The target is tRNA (N6-threonylcarbamoyladenosine(37)-N6)-methyltransferase TrmO.

Target sequence: MILHPIGIVRNSVQEPFLIAGKDGISAREGPETSRNRARSSREAASEIIIDKNRIALLDGIEGYSHITVLYWGHRVPEESRLVDRVHPMGRTEIPKTGIFSTCSPARPNPVLTTVVRLHALRENVLEVTGLDAVDGSPVIDIKPYVPSHYPKETIRVPAWMEGLMNELGER

Starting binder sequence: QNIKEDPDAYVDIMMLANEFAYEKKGKGTFEEFKKYVYEKAEFDPDEFDKESLEKAIKLFFETMRDFYLAQNR

Modelled complex:
């Protein structure tokens, strides 16, 4: 099986927020600074540049206000991909949790997803906000965000995740 | 001109890096890829600032090599 990129992220973000290492991921800043950074990230502008030979793939995309971007976390070190469990967000008060129960970029295959707001398409360039990718991230795929494709029932998450969502202002 | 400011040229380097990684099965060198870009690019490399161009070439060489190797371990 072979995946090929279809585009690339262009923005001003040169470094990831989280520090990846052989022991997992750590945040270097406190909760208030993390909340402010999370809010700023949701408003951050990025461009997704699509291969000019594949521009027809974008036909009709401007009818959607939101799209899901699938991208490769190219700054995740190889050794970080071998870690099976981490303290979420590097918080040792939260018990170590398996990588698949987290949204950590340090995972076996750093294939990351973000739902973003689409503002405009200019030729082969999508202008978006809310993309948390570092500049130069290869884009693997794009899908429209269609609410009816997602569950409408009440969604349960672990208590530690509810705590993080409240702390970062994500609800 | 900074290569990053030309979206078609910038994405072309990444697409070439992907082709090169596949062709060399992740074993190609940076210098071989740089030569590959100069031979295969649809843009004129001499129109761009050499420092920005080499930075992009290195970034995409390493990124796409890692991406290939992650799929073919």
């Amino acid at each position: 099986m072979i995946l090929h990129p279809i585009g690339i992220v262009r923005n001003s973000v040169q470094e990831p927020f989280l520090i990846a290492g052989k022991d997992g991921i750590s945040a270097r800043e406190g909760p208030e600074t993390s909340r402010n950074r999370a809010r700023s990230s949701r408003e951050a502008a990025s461009e997704i540049i699509i291969d000019k030979n594949r521009i027809a793939l974008l036909d009709g995309i401007e009818g959607y206000s939101h799209i899901t971007v699938l991208y490769w976390g190219h700054r995740v070190p190889e050794e970080s991909r071998l870690v099976d469990r981490v303290h979420p967000m590097g918080r040792t008060e939260i018990p170590k949790t398996g990588i698949f129960s987290t949204c950590s970029p340090a995972r076996p295959n750093p294939v990351l997803t973000t739902v973003v707001r689409l503002h405009a398409l200019r030729e082969n360039v999508l202008e978006v906000t809310g993309l948390d990718a570092v500049d130069g991230s290869p884009v693997i795929d794009i899908k429209p965000y269609v609410p009816s494709h997602y569950p409408k029932e009440t969604i349960r998450v672990p208590a530690w995740m509810e705590g993080l969502m409240n702390e970062l202002g994500e609800r | 001109q900074n290569i990053k400011e030309d979206p078609d040229a910038y994405v072309d380097i990444m697409m070439l890096a992907n082709e090169f990684a596949y062709e060399k099965k992740g074993k190609g060198t940076f210098e071989e890829f740089k030569k590959y870009v100069y031979e295969k690019a649809e843009f004129d490399p001499d129109e761009f600032d050499k420092e920005s161009l080499e930075k992009a070439i290195k970034l995409f060489f390493e990124t796409m090599r890692d991406f290939y190797l992650a799929q073919n371990r």

All structures and mutation effects described here come from computation, not from experiment.

## Mutant 1: M14F

M14F, in the binder's first helix, is predicted to make little difference, and the starting sequence remains the working design. Phenylalanine lies against the same target residues as methionine: P5, G7, I8 and P138. Small contacts are gained and lost elsewhere, but the aromatic ring seems to offer this patch no net advantage.

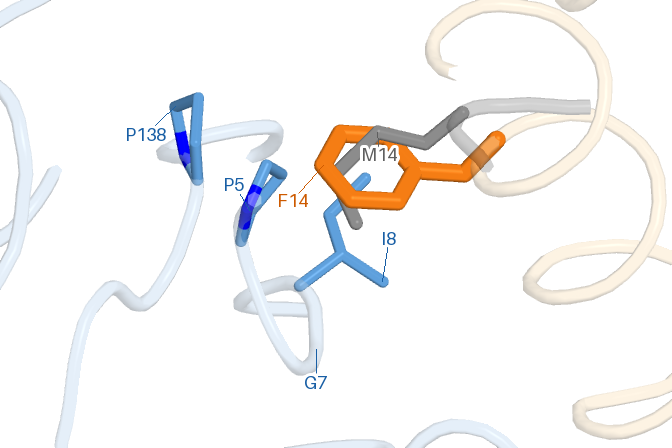
M14F beside target P5, G7, I8 and P138, with the old side chain gray, the new one orange and target residues blue. Each close-up shows one of several predicted models, with close polar atoms joined by dashes; only those that persist from model to model count as bonds in the text.

## Mutant 2: E5D/L59M

The modelled interaction stays about the same with E5D/L59M, and neither mutation is kept. Binder loop position 5 only grazes target R10 with either acid. In helix 3, methionine rests against target G136, which leucine only brushes, but this closer fit brings no evident benefit.

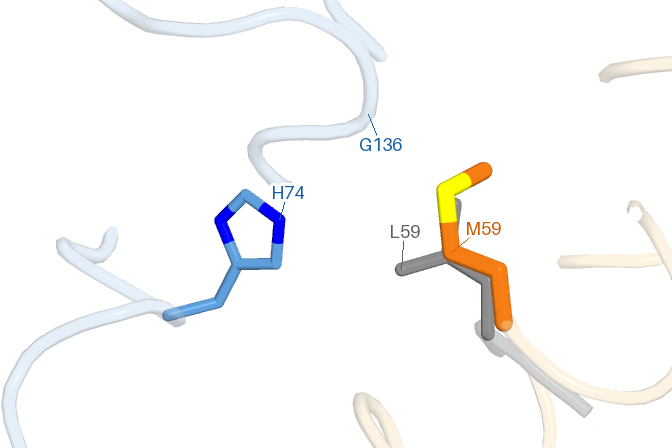
L59M near target H74 and G136.

## Mutant 3: K4R/M14N

K4R/M14N is more likely to bind, by the model, and becomes the working design. Arginine preserves lysine's backbone hydrogen bond to target R10, its hydrogen bond to the N11 backbone and its salt bridge with D135. The smaller asparagine keeps contact with target I8 but gives up P5, G7 and P138.

Elsewhere, binder D8 replaces E42 as the salt-bridge partner of target K52, while binder Y22 and F67 reach target H4 and P5, respectively. These shifts do not clearly explain the gain, and this mutant cannot separate the two mutations.

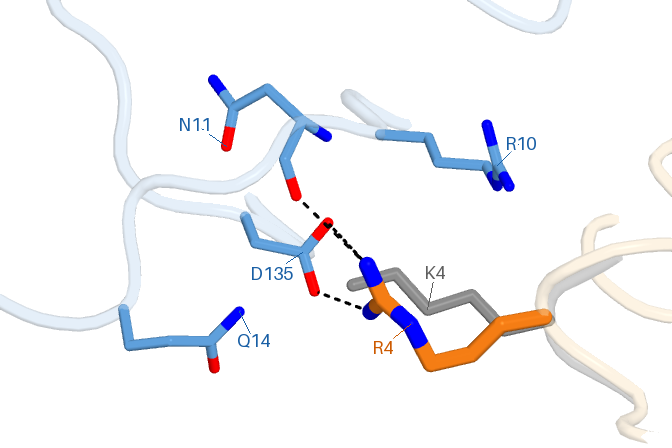
K4R among target R10, N11, Q14 and D135.

## Mutant 4: Y10N/N14L

Y10N/N14L is predicted to be very harmful and is dropped. In the working design, binder Y10 lies against target I8 and R10, and N14 also touches I8. The mutant cannot be placed reliably, so its contacts are unknown. Since position 14 accepts the hydrophobic methionine and phenylalanine, losing the tyrosine ring is the likelier cause, though it is not tested alone.

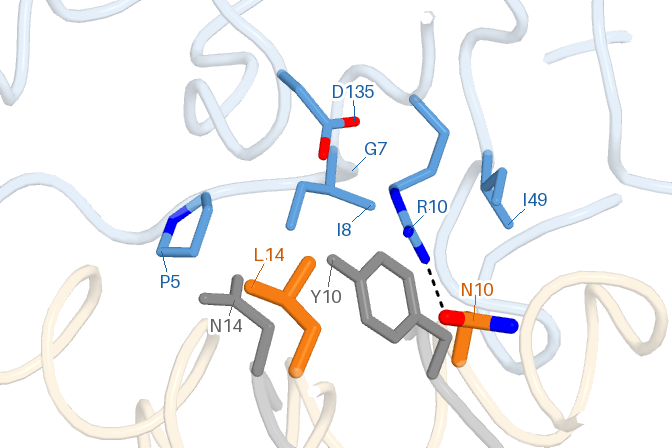
Y10N and N14L with target P5, G7, I8, R10, I49 and D135.

## Mutant 5: R4Q/L59G

With R4Q/L59G the modelled interaction gets much weaker, and the working design stands. No dependable bound arrangement emerges. Glutamine lacks the charge that pairs binder R4 with target D135. L59 only skims target H74, R75 and G136, but glycine could destabilize helix 3, so either mutation may be responsible.

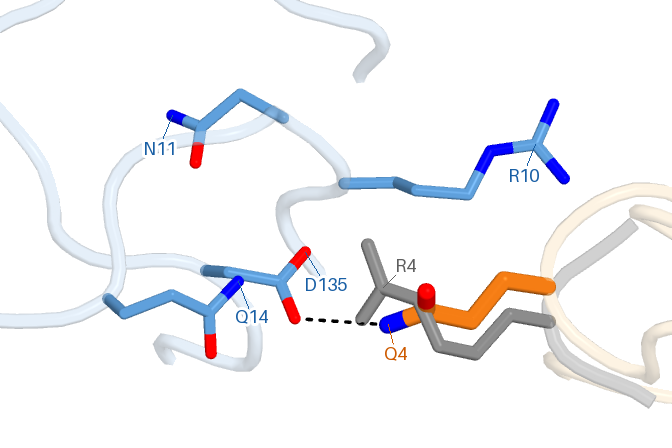
R4Q near target R10, N11, Q14 and D135.

## Mutant 6: Q71H

Q71H is expected to hurt badly and is not adopted. Near the end of binder helix 3, glutamine touches target L3 and hydrogen-bonds to its backbone. Histidine keeps the touch but loses the bond, perhaps because its shorter, stiffer side chain cannot reach the same geometry. Binder N18 also loses target P5, and target K52 switches from binder D8 to E42. The missing backbone bond is the most direct explanation for the drop.

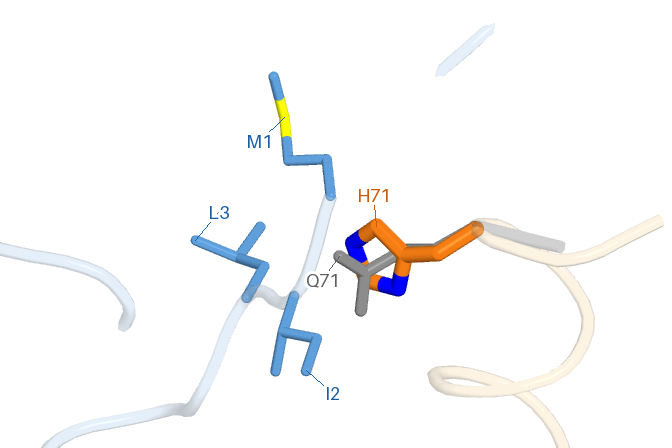
Q71H beside target M1, I2 and L3.

## Mutant 7: R4K/L59M

R4K/L59M is predicted to be harmless but no improvement, so R4 and L59 stay. Lysine makes the same polar links to target R10, N11 and D135, and methionine again meets target G136. Binder Y10 also gains a hydrogen bond to target D135. Either positive residue appears to serve at position 4. That points toward M14N as the source of the gain in mutant 3, although L59M keeps the comparison from being clean.

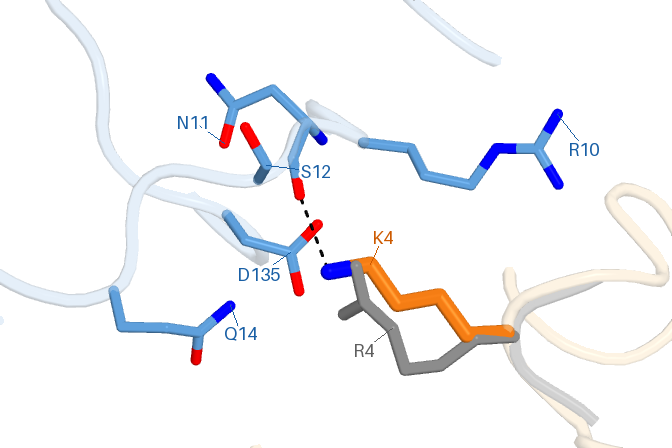
R4K among target R10, N11, S12, Q14 and D135.

## Mutant 8: E5K/F67V

By the model, E5K/F67V is far less likely to bind, and it is set aside. From binder helix 3, F67 spans target L3, H4, P5 and W72, a largely nonpolar surface that valine is probably too short to cover. E5K also puts a positive charge near target R10, which the glutamate only grazes. With no trustworthy structure for the mutant, the two effects remain unresolved.

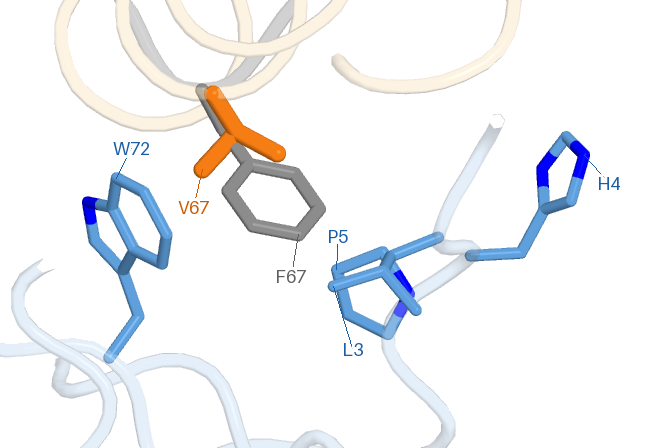
F67V with target L3, H4, P5 and W72.

## Mutant 9: P7I/L59N

P7I/L59N weakens the modelled interaction greatly and is discarded. Binder P7, at the start of helix 1, sits against target I49 and V125. Isoleucine is also hydrophobic, but may not reproduce proline's compact shape and backbone constraint. Asparagine at the marginal position 59 is less suited to a helix than leucine. The mutant's placement is too uncertain to confirm either idea.

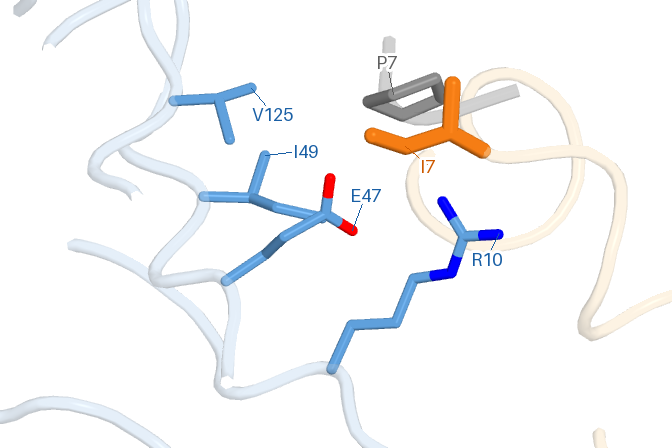
P7I near target R10, E47, I49 and V125.

## Mutant 10: Y10L/F67L

Y10L/F67L is expected to hurt severely, and the working design keeps both rings. Binder Y10 normally covers target I8 and R10, and F67 covers the patch around target P5 and W72. The mutant has no reliable binding mode. Because leucine is nonpolar, hydrophobicity alone seems insufficient at one or both positions, where a broad aromatic face may matter.

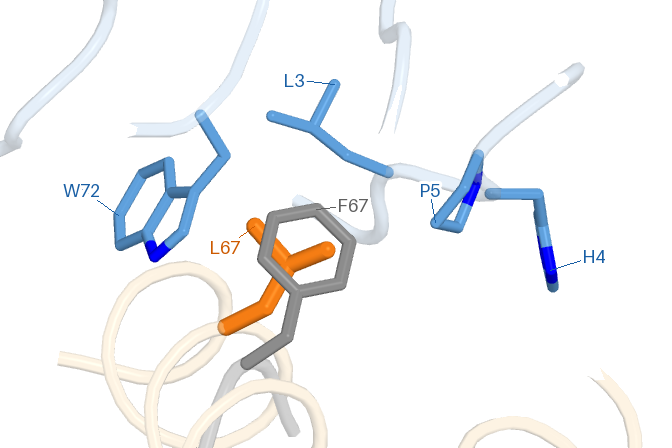
F67L beside target L3, H4, P5 and W72.

## Mutant 11: R4E/V11M

R4E/V11M is predicted to be strongly harmful and is not kept. Glutamate replaces the salt-bridge partner of target D135 with a like charge. Binder V11, in helix 1, fits against target I8 and I49, where a longer methionine might crowd the interface. Both explanations are inferred from the old contacts, since the model cannot settle on a complex.

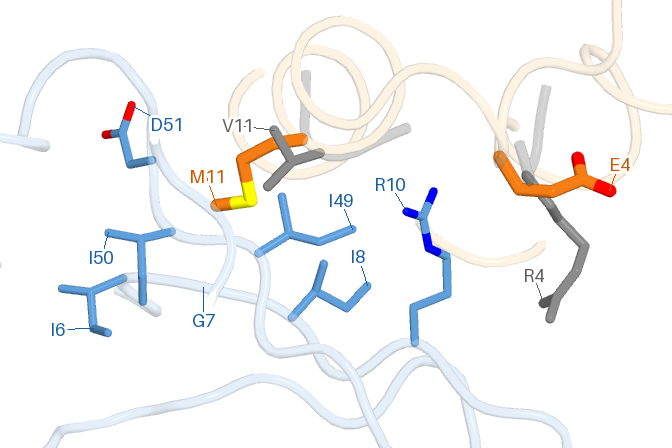
V11M and R4E with target I6, G7, I8, R10, I49, I50 and D51.

## Mutant 12: T63I

The modelled interaction gets stronger with T63I, which joins the working design. In binder helix 3, isoleucine retains threonine's contacts with target H74 and P138 and adds G136. It keeps the branched shape while replacing a hydroxyl with more hydrocarbon, which probably fills this site better. Meanwhile, the salt bridge to target K52 passes from binder D8 to D12, which also sits close to the like-charged target D51.

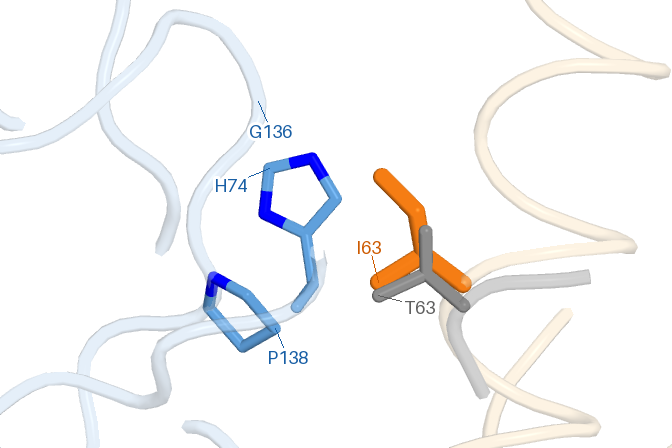
T63I against target H74, G136 and P138.

## Mutant 13: P7R/D12P

P7R/D12P makes binding much less likely, by the model, and is rejected. Arginine brings a long, charged side chain to the nonpolar target residues I49 and V125. Proline at binder position 12 removes the acid paired with target K52 and probably distorts helix 1. Either could explain why no convincing complex is found.

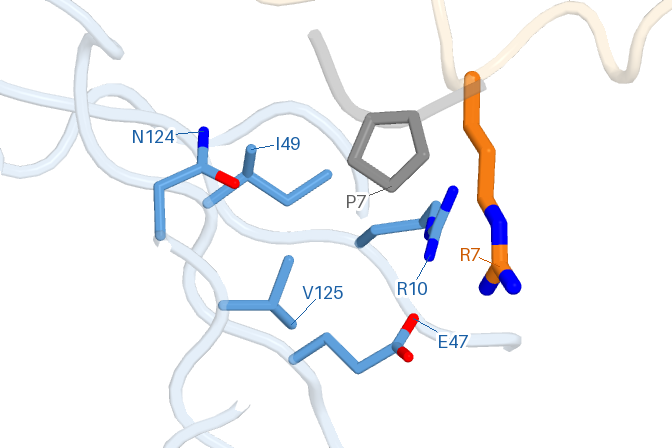
P7R laid onto the earlier design's pose, near target R10, E47, I49, N124 and V125.

## Mutant 14: D12E/E62D

D12E/E62D is expected to help, and both mutations are carried forward. Binder E12 keeps the salt bridge with target K52 and no longer lies close to target D51. The longer side chain plausibly reaches the lysine with less repulsion from the neighboring acid. Binder position 62 makes no lasting target contact with either residue, so the contacts favor D12E as the cause without isolating it.

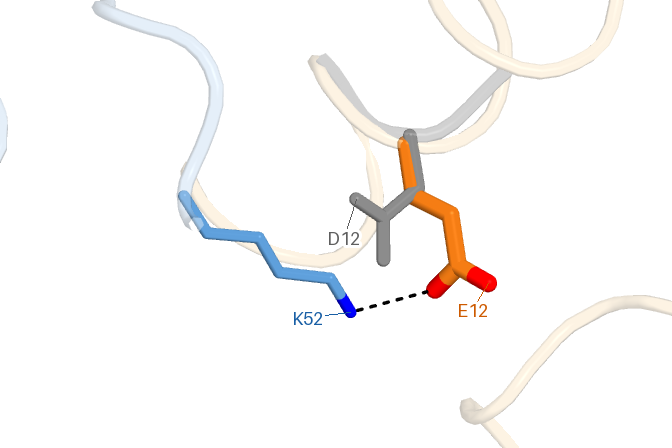
D12E beside target K52.

## Mutant 15: D8Q/F67V

With D8Q/F67V the modelled interaction gets weaker, and the working design is unchanged. Glutamine removes a negative charge near target E123, but gives up binder D8's hydrogen bond to target N124 and its close contact with K52. Where F67 covers target L3, P5 and W72, valine only brushes W72 and P138, and binder A70 loses W72 too. This supports a need for a large side chain at 67, though D8Q may share the blame.

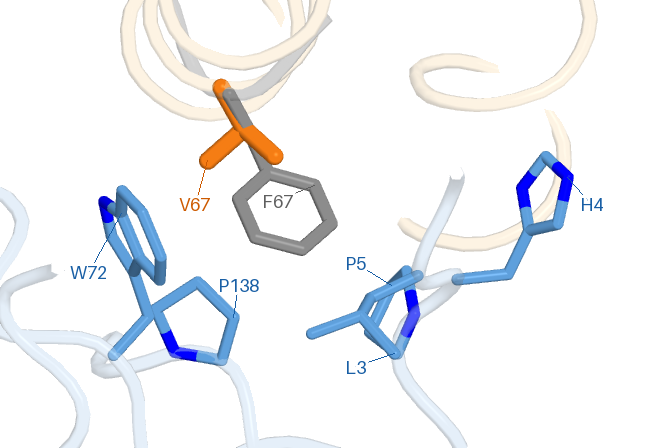
F67V near target L3, H4, P5, W72 and P138.

## The final design

The best design is mutant 14, which carries K4R/D12E/M14N/E62D/T63I relative to the start and is predicted to be far more likely to bind.

Final binder sequence: QNIREDPDAYVEINMLANEFAYEKKGKGTFEEFKKYVYEKAEFDPDEFDKESLEKAIKLFFDIMRDFYLAQNR

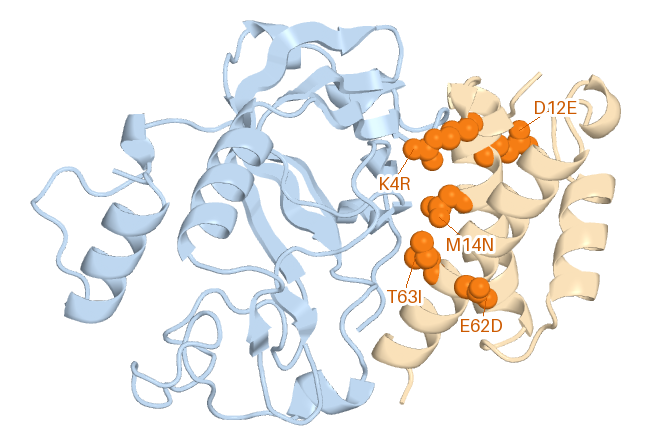
The final complex, with the target pale blue, the binder pale orange and side chains that differ from the start as orange spheres.

## What the predictions favor

The predictions favor nonpolar contact from two binder helices. On helix 1, compact P7 and V11 and aromatic Y10 together cover target I8, I49 and V125, while position 14 does not appear to need bulk. On helix 3, isoleucine beats threonine at 63 against target H74, G136 and P138, and F67 spans target L3, P5 and W72. Every mutant that shrinks F67 fares worse, though each carries a second mutation. Binder M15, N18, Y22, E42, F60, M64 and A70 also meet the target, but their preferences are untested.

Around this surface, the model favors specific polar partners: arginine or lysine at binder position 4 for target D135, glutamine at 71 for the target L3 backbone, and probably glutamate at 12 for target K52 and aspartate at 8 for target N124.

The clearest change to avoid is Q71H. Paired mutations also argue against removing the positive charge at binder position 4, enlarging positions 7 or 11, losing the rings at 10 and 67, and placing proline at 12 or glycine or asparagine at 59.